Interviewer: A lysine on one helix of the UPF0102 protein A2570_01240, from the Parcubacteria group, meets this antibody Fv through packing, a salt bridge and a hydrogen bond.

The target is: MISETGKIGEGLAVDYLKSEGFKILEKNFRTKFGELDIVCKKGKLLVFVEVKAAVSGPLTHDCKSVGNEVFQPEQHFTKQKITRLKRAAEIFLIKNKLPSDTEQRLDLAALDLDEEKKLLNLRYYENVTG

The starting Fv is: VH: QVQLQQPGTDLVKPGASVKLSCKASGYKFTFWELHWVKQRPGQGLEWIGNIFFSLGHINQNEKFKNKATLTVDKSSSTAYMHLSSLTSEDSAVYYCAIFKLLMFYWGQGTTLTVSS VL: DIVMTQSQKFMSTSVGDRVSVTCKASQNSDSFVAWYQQKPGQSPKALIYSDDLQYSGVPDRFTGSGSGTDFTLTISDVQSEDLTEYFCEQATGDKFTFGGGTKLEIK

The two are predicted to dock like this:
């Protein structure tokens, strides 16, 4: 289930990905193991983008390190999360009859929004699993 | 087309330890997971555990938590399984395998014999 | 943990027959089931994944079926090279278990 903040974050991430030359293939692809937020490609590269959006309060607008000092992809991706995402990605490949050697990548779009849900900052992390 | 290379045989004495290797090639997917599976002569397959090359995450069968230690060397695309305190019950074929597309792609296996 | 049970360790059949190998999970789970063939002295070879999908290059005579706790590998028109051993396998998130195996033998 996607919150209002999550929906806004996904829309902003889609806009960013399009501006970077990605073609959006699917959004919110659901499986019994989990959900892929955004599936896109650039050339032959298939990319699964996780979106994390959070609203920053007034006291944190001007501080890059308060409460979320240095966002690290490892803090977002637990063992169980990675396993579930990999299973969902594999189901996507099966459903779309993509070759088993399709070049794939898992990325993270981390978005900070203000209280009016406007974009304050977008940090994009490529290849968070390796 | 993924390829997994394992040494064919190893002979060790009881009480010793051994480090089995599995070199992966032809696989460009960055969050690949490598599994180890035990098969004793004439018996079925036993899942030992896996390791994710990218972040080093390990999932392991509780039966093997004190027997097997899984590691990877990302620069050589090689996974290792260290087996300790060997007994005759550890004599088996040990497969490495890549789990992808909801199934296993198997190496040729290493036959380990623990004998005095 | 899920236990996968193949209740028949041995099954007799003849070339040209239809045979079904069964596998029962100890509980309903969010796993997918795969089937493997293993010939003596060889590593396992994938036949069926995601319960009922044929792996590329597998002959059409191999089909998978089932859901919940009961799964079946069916071999129609058995060939002599099919007289070997079959294993089911399931993945439950981060855990994997195999059935005990079923050997097909000439009747």
């Amino acid at each position: 289930m996607i919150s209002e903040t999550g929906k806004i974050g996904e829309g902003l991430a889609v806009d960013y990905l399009k501006s970077e030359g990605f073609k959006i293939l699917e959004k919110n692809f659901r499986t019994k193991f989990g959900e892929l937020d955004i599936v896109c490609k650039k050339g032959k590269l298939l990319v699964f983008v996780e979106v994390k959006a959070a609203v920053s309060g007034p006291l944190t607008h001007d501080c890059k390190s308060v409460g979320n000092e240095v966002f690290q992809p490892e803090q977002h991706f637990t063992k169980q999360k990675i396993t579930r995402l990999k299973r969902a990605a594999e189901i996507f490949l099966i459903k779309n009859k993509l070759p088993s050697d399709t070049e794939q990548r898992l990325d993270l779009a981390a978005l900070d929004l203000d209280e009016e849900k406007k974009l304050l900052n977008l940090r994009y992390y490529e290849n968070v699993t390796g | 087309q993924v390829q997994l290379q394992q040494p064919g045989t190893d002979l060790v004495k009881p009480g010793a330890s051994v480090k089995l290797s599995c070199k992966a090639s032809g696989y460009k997917f960055t969050f690949w997971e490598l599994h180890w599976v035990k098969q004793r002569p004439g018996q079925g397959l036993e899942w030992i555990g896996n390791i994710f090359f990218s972040l080093g995450h390990i999932n392991q069968n509780e039966k093997f938590k004190n027997k097997a230690t899984l590691t990877v060397d990302k620069s050589s695309s090689t996974a290792y399984m260290h087996l300790s305190s060997l007994t005759s019950e550890d004599s088996a074929v040990y497969y490495c395998a890549i789990f992808k597309l909801l199934m296993f792609y198997w190496g040729q296996g290493t036959t380990l014999t623990v004998s005095s | 943990d899920i236990v996968m049970t193949q209740s028949q360790k041995f099954m007799s059949t003849s070339v040209g027959d239809r045979v079904s190998v069964t596998c029962k999970a100890s509980q309903n789970s969010d796993s997918f089931v795969a089937w493997y063939q293993q010939k003596p002295g060889q590593s396992p070879k994938a036949l069926i994944y995601s319960d009922d999908l044929q792996y590329s290059g597998v002959p059409d005579r191999f089909t998978g079926s089932g859901s919940g706790t009961d799964f079946t590998l069916t071999i129609s028109d058995v060939q002599s090279e099919d007289l070997t051993e079959y294993f089911c396998e399931q993945a439950t998130g981060d855990k994997f278990t195999f059935g005990g195996g079923t050997k097909l033998e000439i009747k």

How should we read the replacements?

Designer: Every structure and outcome is a computed prediction about the interface, not a measurement. Numbering runs sequentially along each chain. Binder residues carry VH or VL; all others, including that lysine, Lys86, are the target's. Each design builds on the best so far, called the reference.

Interviewer: What does VH Phe31Trp + VL Phe32Val do? The VH phenylalanine lies against Lys86, Leu106 and Thr129, the VL one against Lys32, Phe33 and Ile91.

Designer: The predicted effect is positive, and this becomes the reference. The tryptophan adds Phe48, Leu85 and Ala89, while the valine keeps only Phe33. The larger ring probably fills a hydrophobic patch better, though the two replacements aren't separated here.

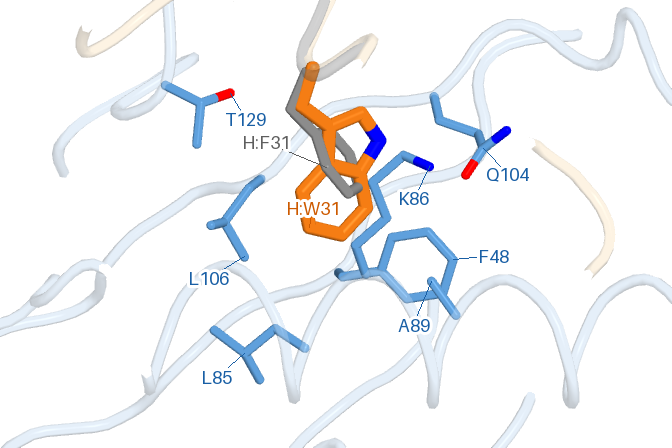
VH Phe31Trp, old side chain gray and new orange, with target residues including Phe48, Leu85 and Ala89 in blue. In every panel, a dashed line is a polar contact in that particular model; the description keeps to bonds found in a majority of the models.

Interviewer: And VH Leu101Arg + VL Ser31Asp? The leucine rests on Leu93 and Ser100, and the serine makes a backbone hydrogen bond with Lys32.

Designer: That ranks far worse. The arginine trades Leu93 for Ile94, the aspartate loses the hydrogen bond, and VH Glu33 loses its salt bridges to Lys86 and Arg87. Burying a charge beside hydrophobic residues may be part of the cost.

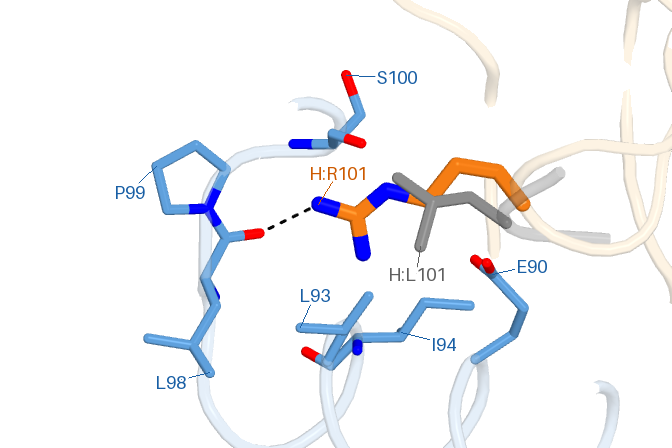
VH Leu101Arg with target Glu90, Leu93, Ile94 and Ser100.

Interviewer: What about VH Ile58Leu + VL Asp30Asn? The isoleucine's backbone bonds to Lys79, and the aspartate sits against Lys32.

Designer: It is predicted to be harmless, with no gain, so the reference stays. Both contacts survive, plausibly because one uses the backbone and the other keeps a similarly shaped side chain.

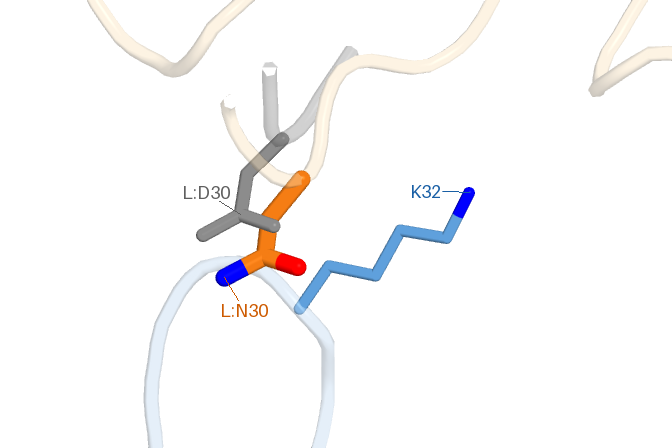
VL Asp30Asn with target Lys32.

Interviewer: Take VH His57Glu + VL Phe96Trp. The histidine contacts Thr78 and Lys79, bonding to the latter's backbone, while the phenylalanine grazes Arg87.

Designer: This design is predicted to bind much more weakly. The glutamate only brushes Lys79, and the tryptophan remains marginal at Arg87. An opposite charge apparently cannot replace the histidine's fit, although the bulkier VL ring could also contribute.

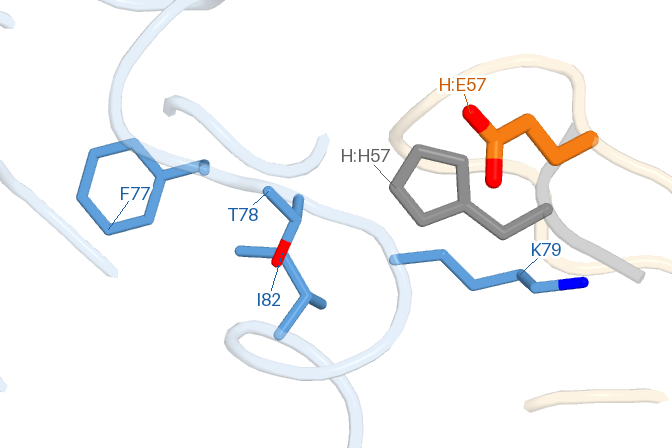
VH His57Glu with target Phe77, Thr78, Lys79 and Ile82.

Interviewer: How does VL Val32Leu + VL Asp94Gln fare? The valine leans on Phe33, and the aspartate just reaches Thr83.

Designer: It ranks worse. The glutamine settles against Gln80 and Thr83, but the leucine only skims Lys32 and Phe33, and VL Gly93 loses its backbone bond to Arg87. Those losses seem to outweigh the new packing.

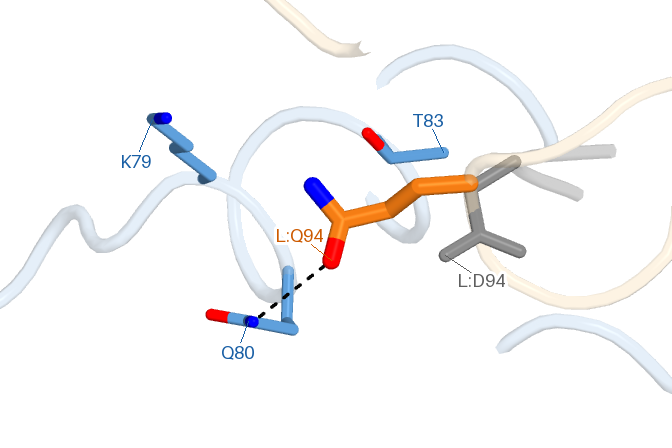
VL Asp94Gln with target Lys79, Gln80 and Thr83.

Interviewer: Consider VH Glu33Arg + VL Gly93Ala. The glutamate pairs with Lys86 and Arg87, though near the like-charged Glu90, and the glycine has that Arg87 bond.

Designer: The predicted effect is strongly negative. No reliable bound arrangement emerges, so there are no new contacts to read. An arginine facing positive side chains is the likely problem, but the alanine isn't tested alone.

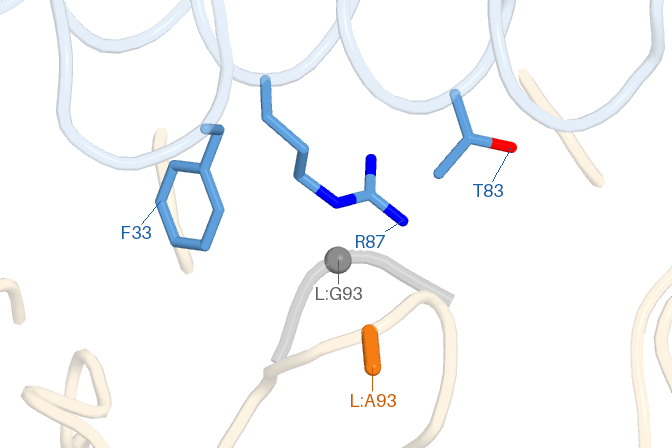
VL Gly93Ala, laid onto the reference pose, with target Phe33, Thr83 and Arg87.

Interviewer: What happens with VH Leu101Tyr + VH Leu102Asn? The first leucine covers Leu93 and Ser100, the second Ile94.

Designer: The ranking hardly moves, and neither is kept. The tyrosine adds Ile94 and a hydrogen bond to the Leu98 backbone, while the asparagine still meets Ile94. Putting a polar group on that hydrophobic side chain may cancel any gain.

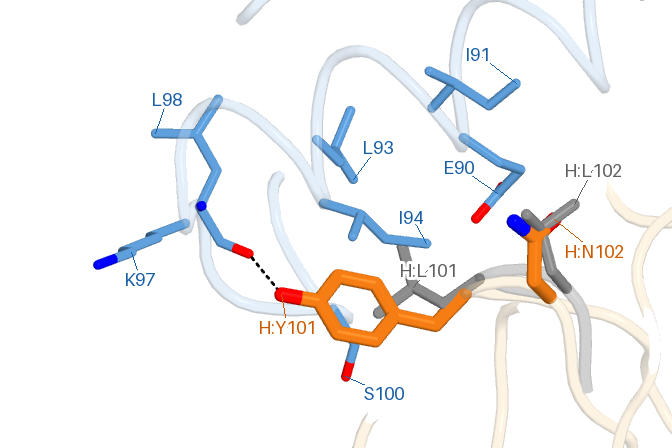
VH Leu101Tyr + VH Leu102Asn with target Leu93, Ile94, Leu98 and Ser100.

Interviewer: And VL Phe96Leu alone, where the ring has only a glancing contact with Arg87?

Designer: It is predicted to be harmful. The leucine has no consistent target contact. VH Lys100 gains a bond to the Ser100 backbone, but VL Ser31 and VL Gly93 lose theirs to Lys32 and Arg87. The phenylalanine may therefore help position the VL loops.

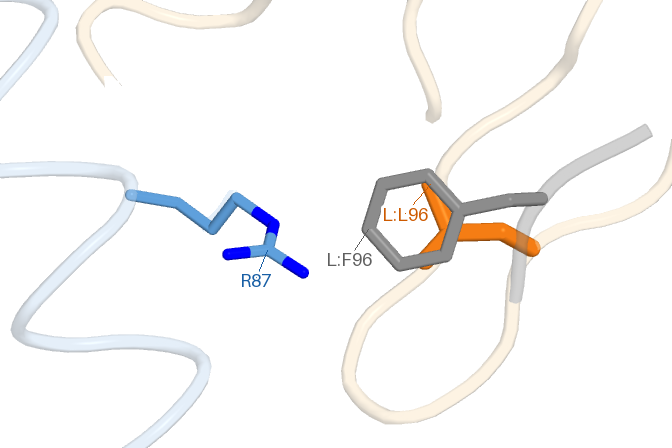
VL Phe96Leu with target Arg87.

Interviewer: How about VH His57Lys + VL Ser31Gly? The histidine holds Thr78 and Lys79, and the serine's backbone holds Lys32.

Designer: Weaker binding is predicted. The lysine keeps only packing against Lys79, and the glycine loses the Lys32 bond. A new salt bridge from VL Asp30 to Arg84 apparently doesn't make up for the missing hydrogen bonds.

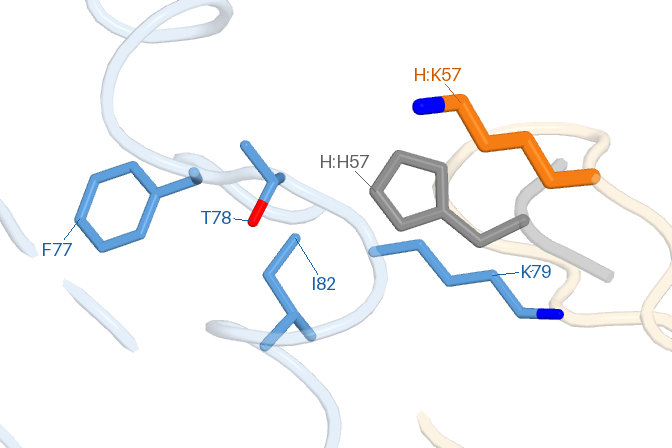
VH His57Lys with target Phe77, Thr78, Lys79 and Ile82.

Interviewer: What does VH Trp31Leu do? The tryptophan spans Phe48, Leu85, Lys86, Ala89, Leu106 and Thr129.

Designer: Its predicted effect is negative. Leucine reaches only Lys86 and Thr129. Since nothing else changes, this suggests that the patch needs a broad side chain as well as a hydrophobic one.

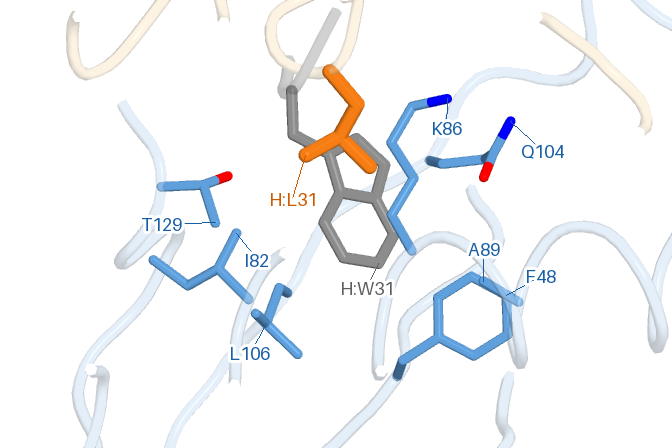
VH Trp31Leu with target Phe48, Lys86, Ala89, Leu106 and Thr129.

Interviewer: And VH Lys100Gly + VL Ala91Pro? The lysine lightly brushes Lys86, Glu90 and Ser100, as the alanine does Phe33.

Designer: It ranks about level, so the reference stands. The glycine grazes Lys86 and Glu90, the proline Arg87. Elsewhere, VH Trp32 gains Glu90 and VH Asn59 bonds to Lys79, while VH Glu33 loses its Arg87 bridge and VH Phe99 its hold on the helix. The exchanges seem to balance.

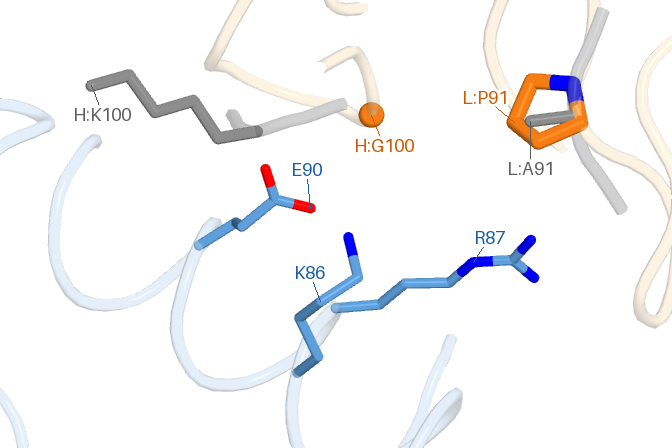
VH Lys100Gly + VL Ala91Pro, the old binder laid onto the new pose, with target Lys86, Arg87 and Glu90.

Interviewer: Take VL Asp30Tyr + VL Ser31Lys. Both old residues engage Lys32, through packing and a backbone bond respectively.

Designer: The pair is predicted to be very harmful. The tyrosine shifts to Phe33, the lysine scarcely meets Lys32, and the VL Gly93 bond to Arg87 disappears. Removing an acid and adding a base beside Lys32 probably creates repulsion.

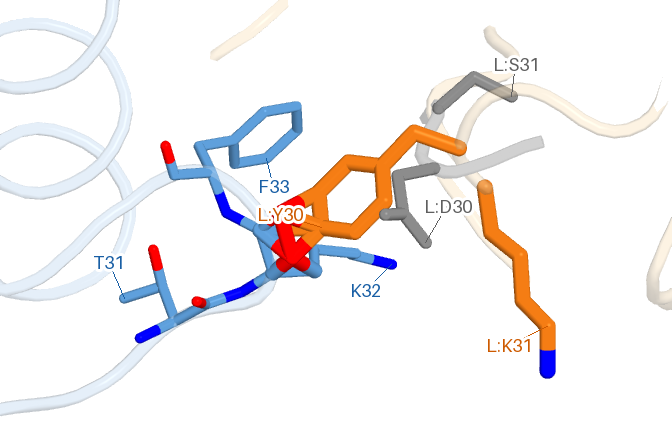
VL Asp30Tyr + VL Ser31Lys with target Thr31, Lys32 and Phe33.

Interviewer: What about VH Lys100Tyr + VL Val32Phe? The lysine sits loosely by Lys86, Glu90 and Ser100, and the valine contacts Phe33.

Designer: This ranks better and becomes the reference. The tyrosine lies against Glu90 and Ser100, hydrogen-bonding to Gln104 and the Ser100 backbone. The restored phenylalanine recovers Lys32 and Ile91. Both rings plausibly fill underused space, so neither gets sole credit.

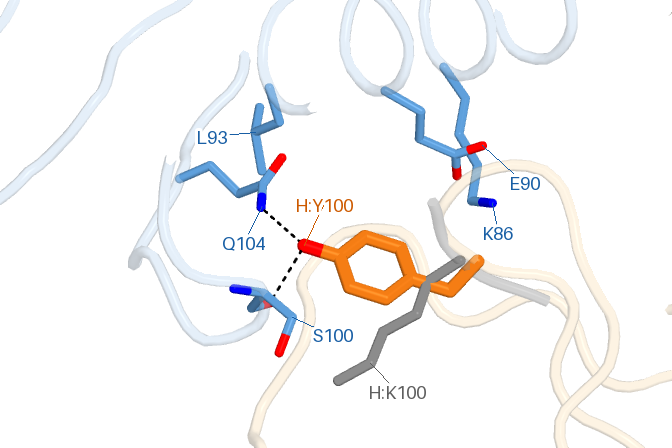
VH Lys100Tyr with target Glu90, Ser100 and Gln104.

Interviewer: And VL Gly93Val, where the glycine's backbone bonds to Arg87?

Designer: It is predicted to bind more tightly and is kept. Valine preserves that bond and adds packing against Phe33, Thr83 and Arg84, probably filling a gap. That appears to outweigh losing VH Thr30's packing on Thr129 and a VH Trp31 bond to Gln104. Room for valine also points to VH Glu33Arg as the trouble in the earlier alanine design.

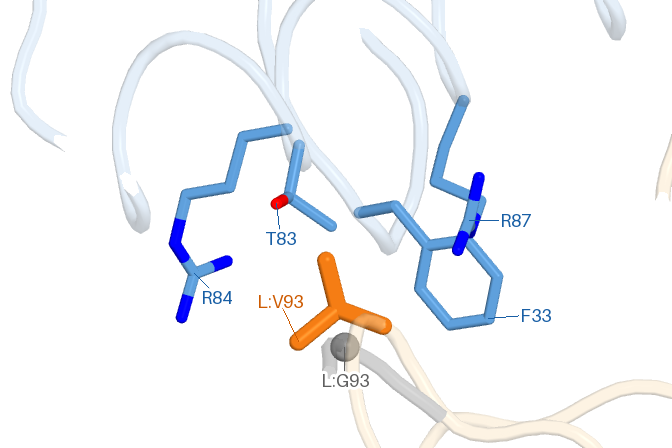
VL Gly93Val with target Phe33, Thr83, Arg84 and Arg87.

Interviewer: Which design is best overall?

Designer: That one, carrying VH Phe31Trp + VH Lys100Tyr + VL Gly93Val, with VL Phe32 restored. It ranks far better than the start, though its predicted interface is only moderately confident.

Its sequence is: VH: QVQLQQPGTDLVKPGASVKLSCKASGYKFTWWELHWVKQRPGQGLEWIGNIFFSLGHINQNEKFKNKATLTVDKSSSTAYMHLSSLTSEDSAVYYCAIFYLLMFYWGQGTTLTVSS VL: DIVMTQSQKFMSTSVGDRVSVTCKASQNSDSFVAWYQQKPGQSPKALIYSDDLQYSGVPDRFTGSGSGTDFTLTISDVQSEDLTEYFCEQATVDKFTFGGGTKLEIK

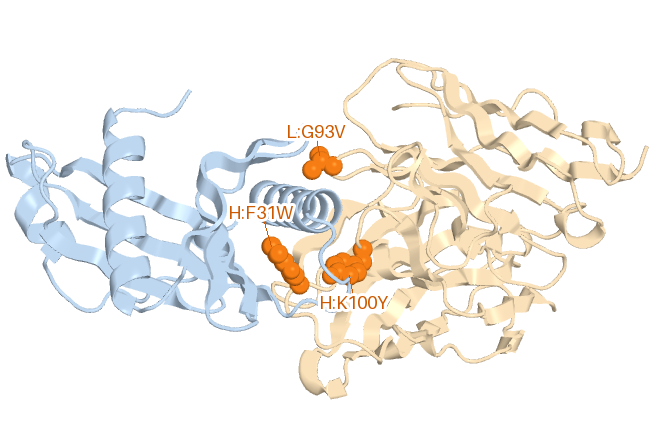
The final complex, target pale blue and binder pale orange, with side chains that differ from the start as orange spheres.

Interviewer: So what does this target want from a binder?

Designer: The predictions favor close packing around a charged helix. The clearest cases are a broad aromatic at VH 31 and a small branched hydrophobe at VL 93 that keeps the Arg87 backbone bond. VH Tyr100 and VL Phe32 are favored together, and VL Phe96 seems to give indirect support.

Less certainly, because the evidence comes from pairs, they favor an acid at VH 33 facing Lys86 and Arg87, histidine at VH 57 by Lys79, and an uncharged, bulky residue at VH 101 over Leu93. They argue against shrinking VH Trp31, placing arginine at VH 33 or VH 101, charging VH 57 with glutamate or lysine, and disturbing VL Ser31's backbone bond to Lys32.